# Fitting a nanobody to an IrrE N-terminal-like domain

How does a binder grip a surface where aromatic and aliphatic side chains lie among acids and a base? It must cover the oily patches while giving partners to the polar groups it strips of water. That is the problem posed by this site on an IrrE N-terminal-like domain-containing protein from Lactobacillales.

Target sequence: MSRIDDEVEKVFKYYKPNSLQDLVTKAKCKILYFDLDDETGGCTIVNNKCKTIIVNQNWSYAYQQFVIAHEFAHIRLHSGASTPFYRGLELNRFVNKMEREANMMAMQLLLKLNPELYEFETKYDILTALGLSEEFEEYVY

Starting nanobody: QLQLVESGGGLVQAGGSMRLSCAASRNISSDYVGWHRQAPGKQRELVAKIGSRGTVYADSVKGRFTISRDNTKNTVYLQMNSLKVEDTAVYYCAAEESRRARDYWGQGTQVTVSS

Every structure and binding effect described here is a computed prediction, not a measurement. Residues are numbered sequentially along each chain, without an antibody scheme. All mutations are in the binder, and each variant is made from and compared with the current lead, initially the starting nanobody.

## Threonine in place of Arg100

Problem: Does threonine in place of Arg100 improve binding?

Solution: No, predicted binding declines sharply. In CDR3, Arg100 forms a salt bridge with target Asp38 and a backbone hydrogen bond to target Arg87, despite their like charges. Threonine yields no reliable model of the complex, perhaps because it lacks reach and charge.

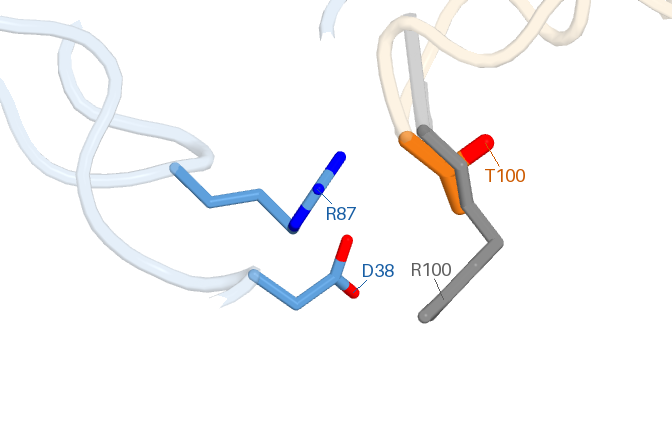
Threonine (orange) in place of Arg100 (gray), with target Asp38 and Arg87 in blue. Throughout, dashed lines are the polar contacts of just the one model drawn; the text counts only contacts that most of the models share.

## Isoleucine in place of Gly51, proline in place of Gly54

Problem: What is the expected effect of these two CDR2 mutations?

Solution: They are expected to diminish binding greatly. Both glycines graze target Thr128 and Glu134, and the variant has no convincing placement. Added bulk or a constrained backbone may distort the loop, but neither mutation can be singled out.

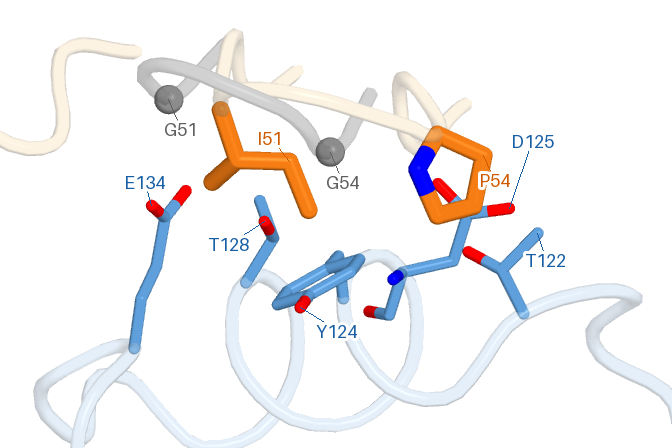
Isoleucine in place of Gly51 and proline in place of Gly54, overlaid on the earlier pose beside target Tyr124, Thr128 and Glu134.

## Glutamate in place of Arg100

Problem: Glutamate in place of Arg100: keep or toss?

Solution: Keep; predicted binding improves greatly, making this the current lead. The position gives up its salt bridge with target Asp38 and forms one with target Arg87, retaining the backbone hydrogen bond. Turning repulsion into attraction plausibly explains the gain. Among other shifts, binder Tyr32 now rests against target Leu127, while binder Arg99 loses its backbone bond to target Arg87.

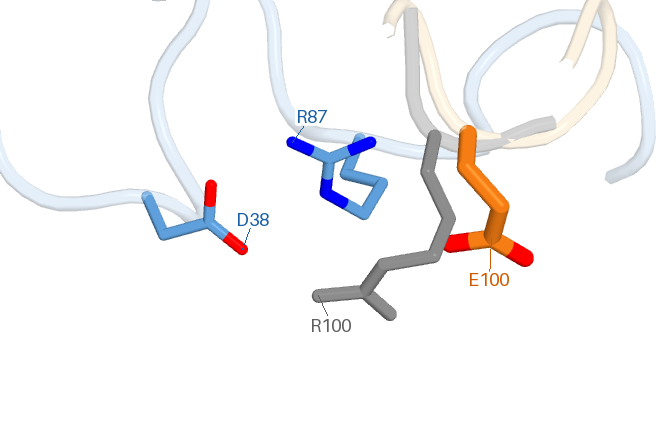
Glutamate in place of Arg100, with target Asp38 and Arg87.

## Aspartate in place of Glu100

Problem: Would aspartate in place of Glu100 compromise the binder's hold?

Solution: Yes, the predicted hold weakens severely. Glutamate pairs with target Arg87, whereas aspartate gives no dependable bound structure. The charge is the same but the side chain is one carbon shorter, suggesting that reach matters.

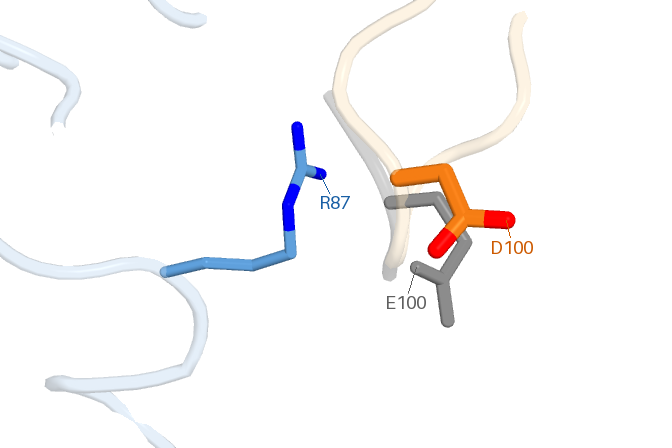
Aspartate in place of Glu100, with target Arg87.

## Alanine in place of Thr55, lysine in place of Arg102

Problem: Say we engineer both into the binder. Gain, loss or no real change?

Solution: A predicted gain, and both carry forward in the current lead. In CDR2, position 55 loses its backbone hydrogen bond to target Asp125. In CDR3, lysine preserves the salt bridge with target Asp38 and remains near target Arg87.

Framework Leu46 now meets target Ala129, and binder Ser52 and Arg53 trade side-chain hydrogen bonds for backbone bonds to target Tyr124. This resettling may explain the gain, which cannot be assigned to either mutation alone.

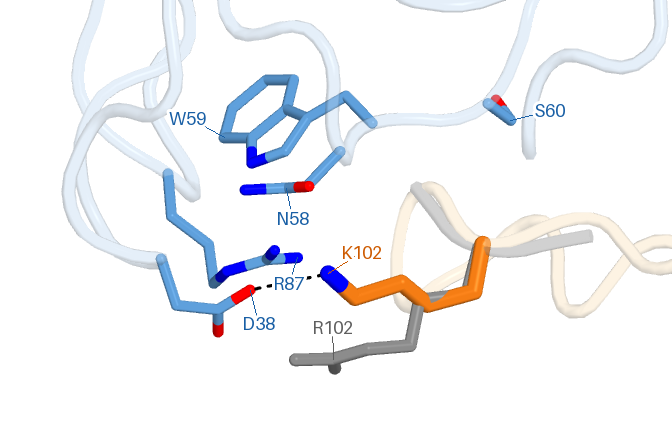
Lysine in place of Arg102, with target Asp38, Asn58 and Arg87.

## Valine in place of Ser98, serine in place of Ala101

Problem: Does this CDR3 variant bind better than the current lead?

Solution: No, predicted binding falls steeply. Ser98 touches target Ser133 and bonds through its backbone to target Tyr63, while Ala101 nestles against target Trp59 and Tyr63. The variant finds no reliable fit. Losing a hydroxyl at 98 or adding one beside the rings could be responsible.

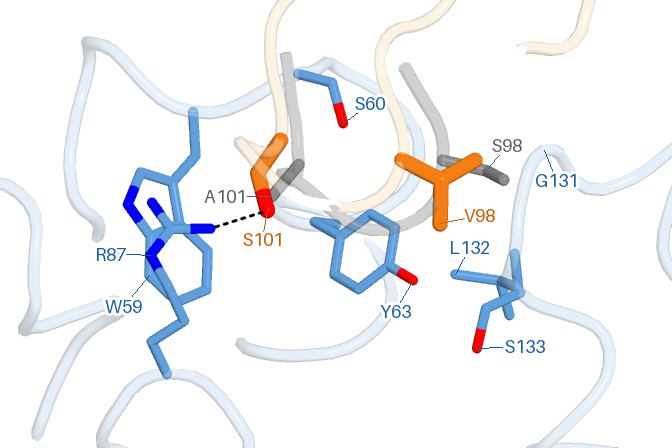
Valine in place of Ser98 and serine in place of Ala101, with target Trp59, Tyr63 and Ser133.

## Tryptophan in place of Ala101, aspartate in place of Lys102

Problem: What should we expect from these neighbouring mutations?

Solution: Binding is expected to diminish greatly. Alanine's aromatic contacts and lysine's salt bridge give way to an uncertain complex. Tryptophan may crowd target Trp59 and Tyr63, and aspartate may repel target Asp38; their effects are not separated.

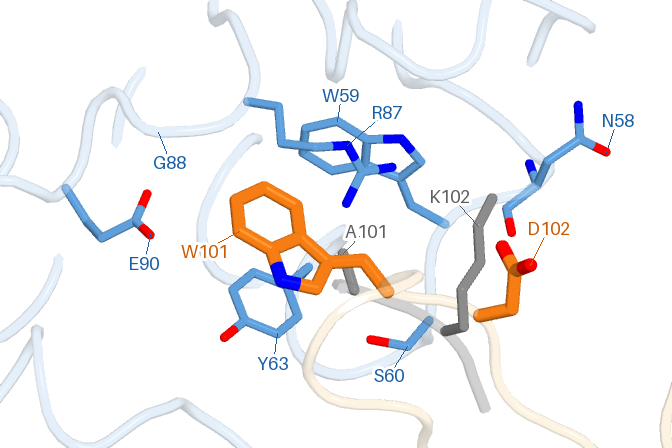
Tryptophan in place of Ala101 and aspartate in place of Lys102, with target Trp59, Tyr63 and Arg87.

## Serine in place of Glu96, isoleucine in place of Ser98

Problem: Keep or toss this CDR3 pair?

Solution: Toss; predicted binding is much worse. Glu96 brushes target Ala62 and Gly131, while serine makes no lasting contact. Ile98 still touches target Ser133 but loses the backbone bond to target Tyr63, and binder Arg99 loses its salt bridge with target Glu135. Either mutation might shift the loop.

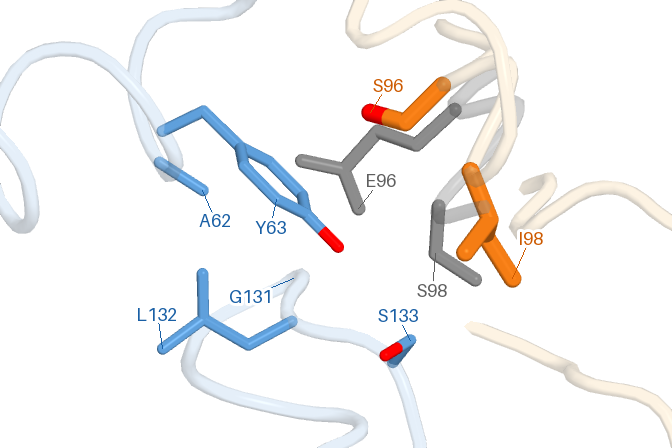
Serine in place of Glu96 and isoleucine in place of Ser98, with target Ala62, Tyr63 and Ser133.

## Valine in place of Lys102

Problem: Would valine in place of Lys102 loosen the binder's hold?

Solution: Yes, the prediction is a far weaker hold, with no well-defined binding position. Valine cannot reproduce lysine's salt bridge with target Asp38. Arginine also makes that bridge, so a long, positive side chain seems important.

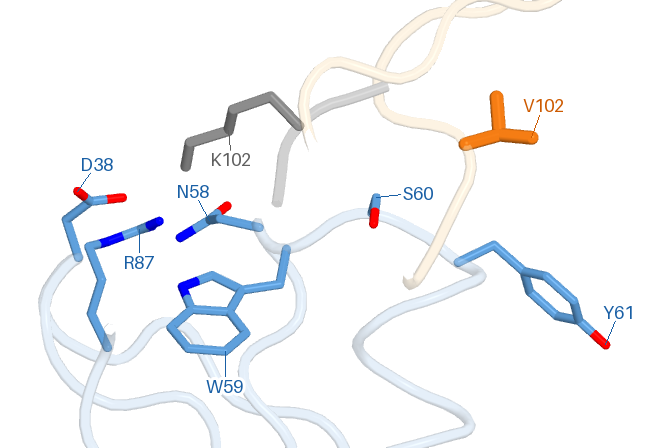
Valine in place of Lys102, overlaid on the earlier pose beside target Asp38, Asn58 and Arg87.

## Glutamine in place of Glu96

Problem: With glutamine in place of Glu96, is there a gain, a loss or no real change?

Solution: A large predicted loss. Glutamine sits against target Gly131, which glutamate only skims, and binder Leu46 loses contact with target Ala129. These small shifts do not explain the drop, though the negative charge may matter indirectly.

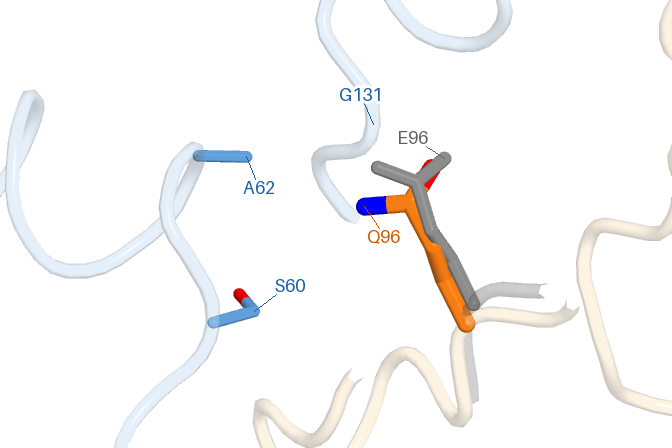
Glutamine in place of Glu96, with target Ser60, Ala62 and Gly131.

## Glycine in place of Ala101

Problem: What happens to binding with glycine in place of Ala101?

Solution: It is predicted to drop sharply. The backbone hydrogen bond with target Ser60 survives, but the packing against target Trp59 and Tyr63 disappears. Alanine's methyl group probably fills a small space beside the rings, and glycine may also loosen the loop.

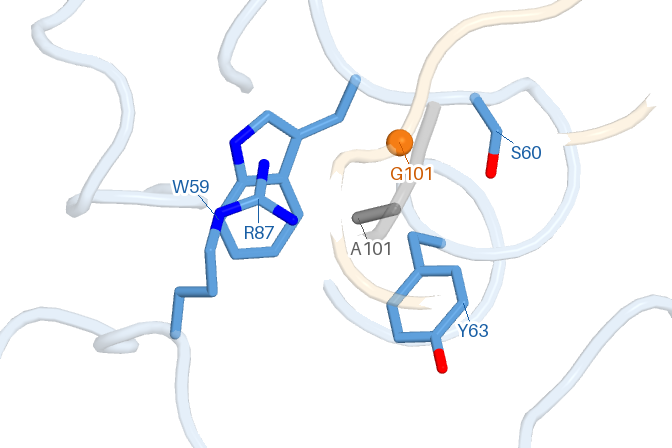
Glycine in place of Ala101, with target Trp59, Ser60 and Tyr63.

## Phenylalanine in place of Tyr32

Problem: Does phenylalanine in place of Tyr32 improve on the current lead?

Solution: No, predicted binding declines greatly. This CDR1 tyrosine lies against target Leu127, Thr128, Gly131 and Leu132, hydrogen bonding to the backbone of the last. Phenylalanine contacts target Tyr124, Thr128 and Gly131 but cannot make that bond, suggesting that the hydroxyl anchors the ring.

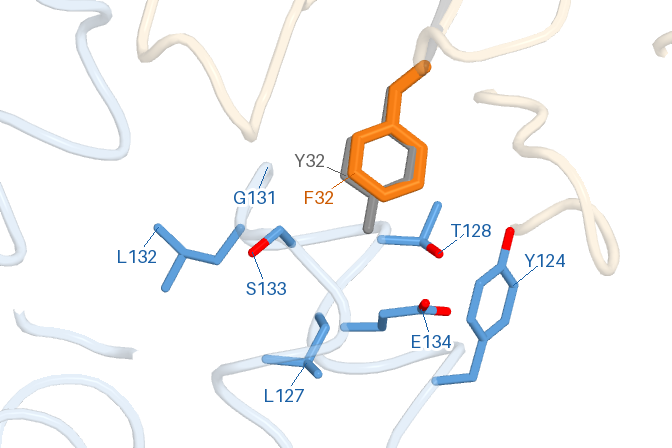
Phenylalanine in place of Tyr32, with target Tyr124, Thr128, Gly131 and Leu132.

## Threonine in place of Ser98, lysine in place of Arg99

Problem: What effect is expected from this CDR3 pair?

Solution: Essentially none is expected, so the current lead stays. Threonine keeps serine's contacts and adds target Leu132. Lys99 loses the salt bridge with target Glu135, while binder Lys102 gains a hydrogen bond to the backbone of target Asn58. The effects may cancel, or each may be small.

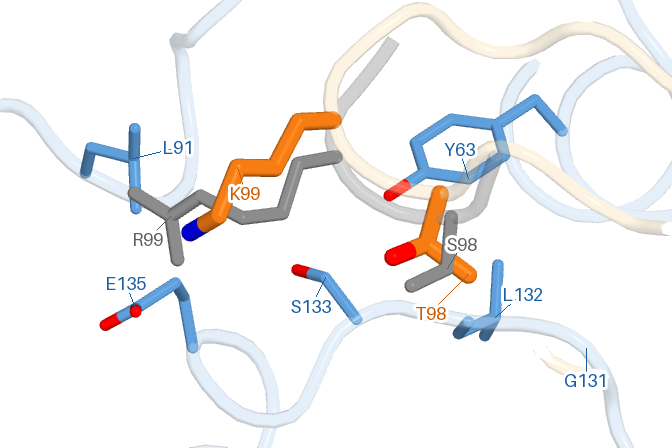
Threonine in place of Ser98 and lysine in place of Arg99, with target Tyr63, Leu132 and Glu135.

## Lysine in place of Arg53, tyrosine in place of Val56

Problem: Is this CDR2 variant one to keep or toss?

Solution: Toss; predicted binding worsens greatly. Lys53 touches target Tyr124 and Glu134 but lacks arginine's backbone bond to the former and salt bridge with the latter. Tyr56 keeps valine's contacts with target Phe120 and Ala129 but loses target Asp125 and Thr128. Either set of losses could contribute.

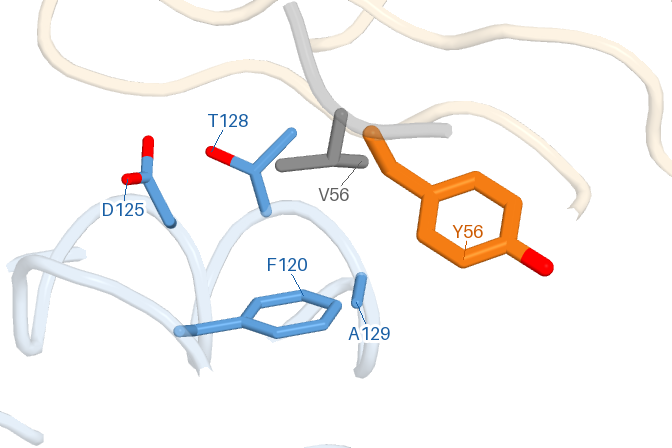
Tyrosine in place of Val56, with target Phe120, Asp125, Thr128 and Ala129.

## Proline in place of Ala101

Problem: Would proline in place of Ala101 compromise binding?

Solution: Yes, a severe loss is predicted, and no trustworthy complex emerges. Proline lacks an amide hydrogen and restricts the backbone, which may disrupt alanine's bond with target Ser60 and its fit against the nearby rings.

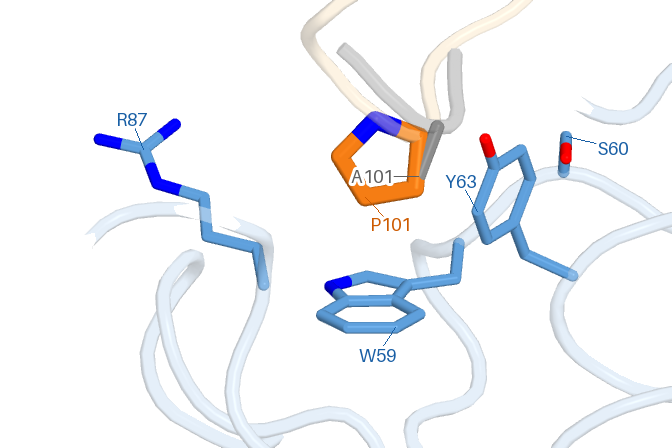
Proline in place of Ala101, with target Trp59, Ser60 and Tyr63.

## Lysine in place of both Arg53 and Ser98

Problem: Would these two lysines weaken the binder's hold?

Solution: Yes, the modelled hold is far weaker. Lys53 retains its contacts with target Tyr124 but loses the salt bridge with target Glu134. Lys98 keeps serine's contacts and pairs with that same glutamate. Bridging from CDR3 may be a poor substitute, though neither mutation is tested alone.

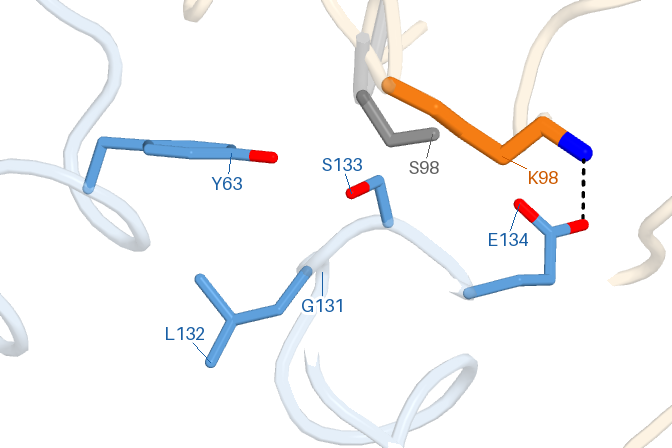
Lysine in place of Ser98, with target Tyr63, Ser133 and Glu134.

## What does this target want from a binder?

The best design overall has glutamate in place of Arg100, alanine in place of Thr55 and lysine in place of Arg102. Its interface is modelled with confidence, and it is predicted to bind far better than the start.

Final sequence: QLQLVESGGGLVQAGGSMRLSCAASRNISSDYVGWHRQAPGKQRELVAKIGSRGAVYADSVKGRFTISRDNTKNTVYLQMNSLKVEDTAVYYCAAEESREAKDYWGQGTQVTVSS

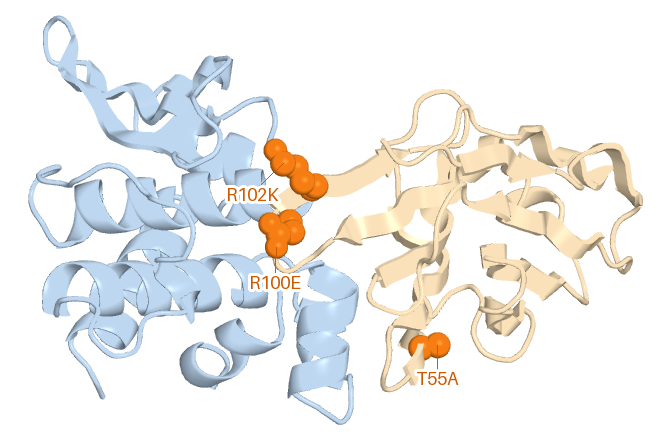
The whole final complex, with the target pale blue, the binder pale orange and binder Ala55, Glu100 and Lys102 as orange spheres.

In CDR3, the predictions favor glutamate at 100 near target Arg87, although the final model retains only their backbone hydrogen bond and not the salt bridge. They favor alanine at 101 against target Trp59 and Tyr63, and a long, positive side chain at 102 facing target Asp38. Glutamate is preferred at 96 for unclear reasons. Position 98 suits serine and accepts threonine, at least alongside lysine at 99.

Along the target stretch from Phe120 to Glu134, the models favor binder Tyr32 with its hydroxyl, supported by binder Leu46 and Lys49. On the weaker evidence of paired mutations, they also favor keeping the binder's glycines at 51 and 54, its salt-bridging Arg53 and its compact Val56.

The predictions argue against shortening binder position 100, removing the charge at 96 or 102, or replacing Ala101. Even conservative mutations deserve caution here, since losing a single methyl, methylene or hydroxyl group can sharply reduce predicted binding.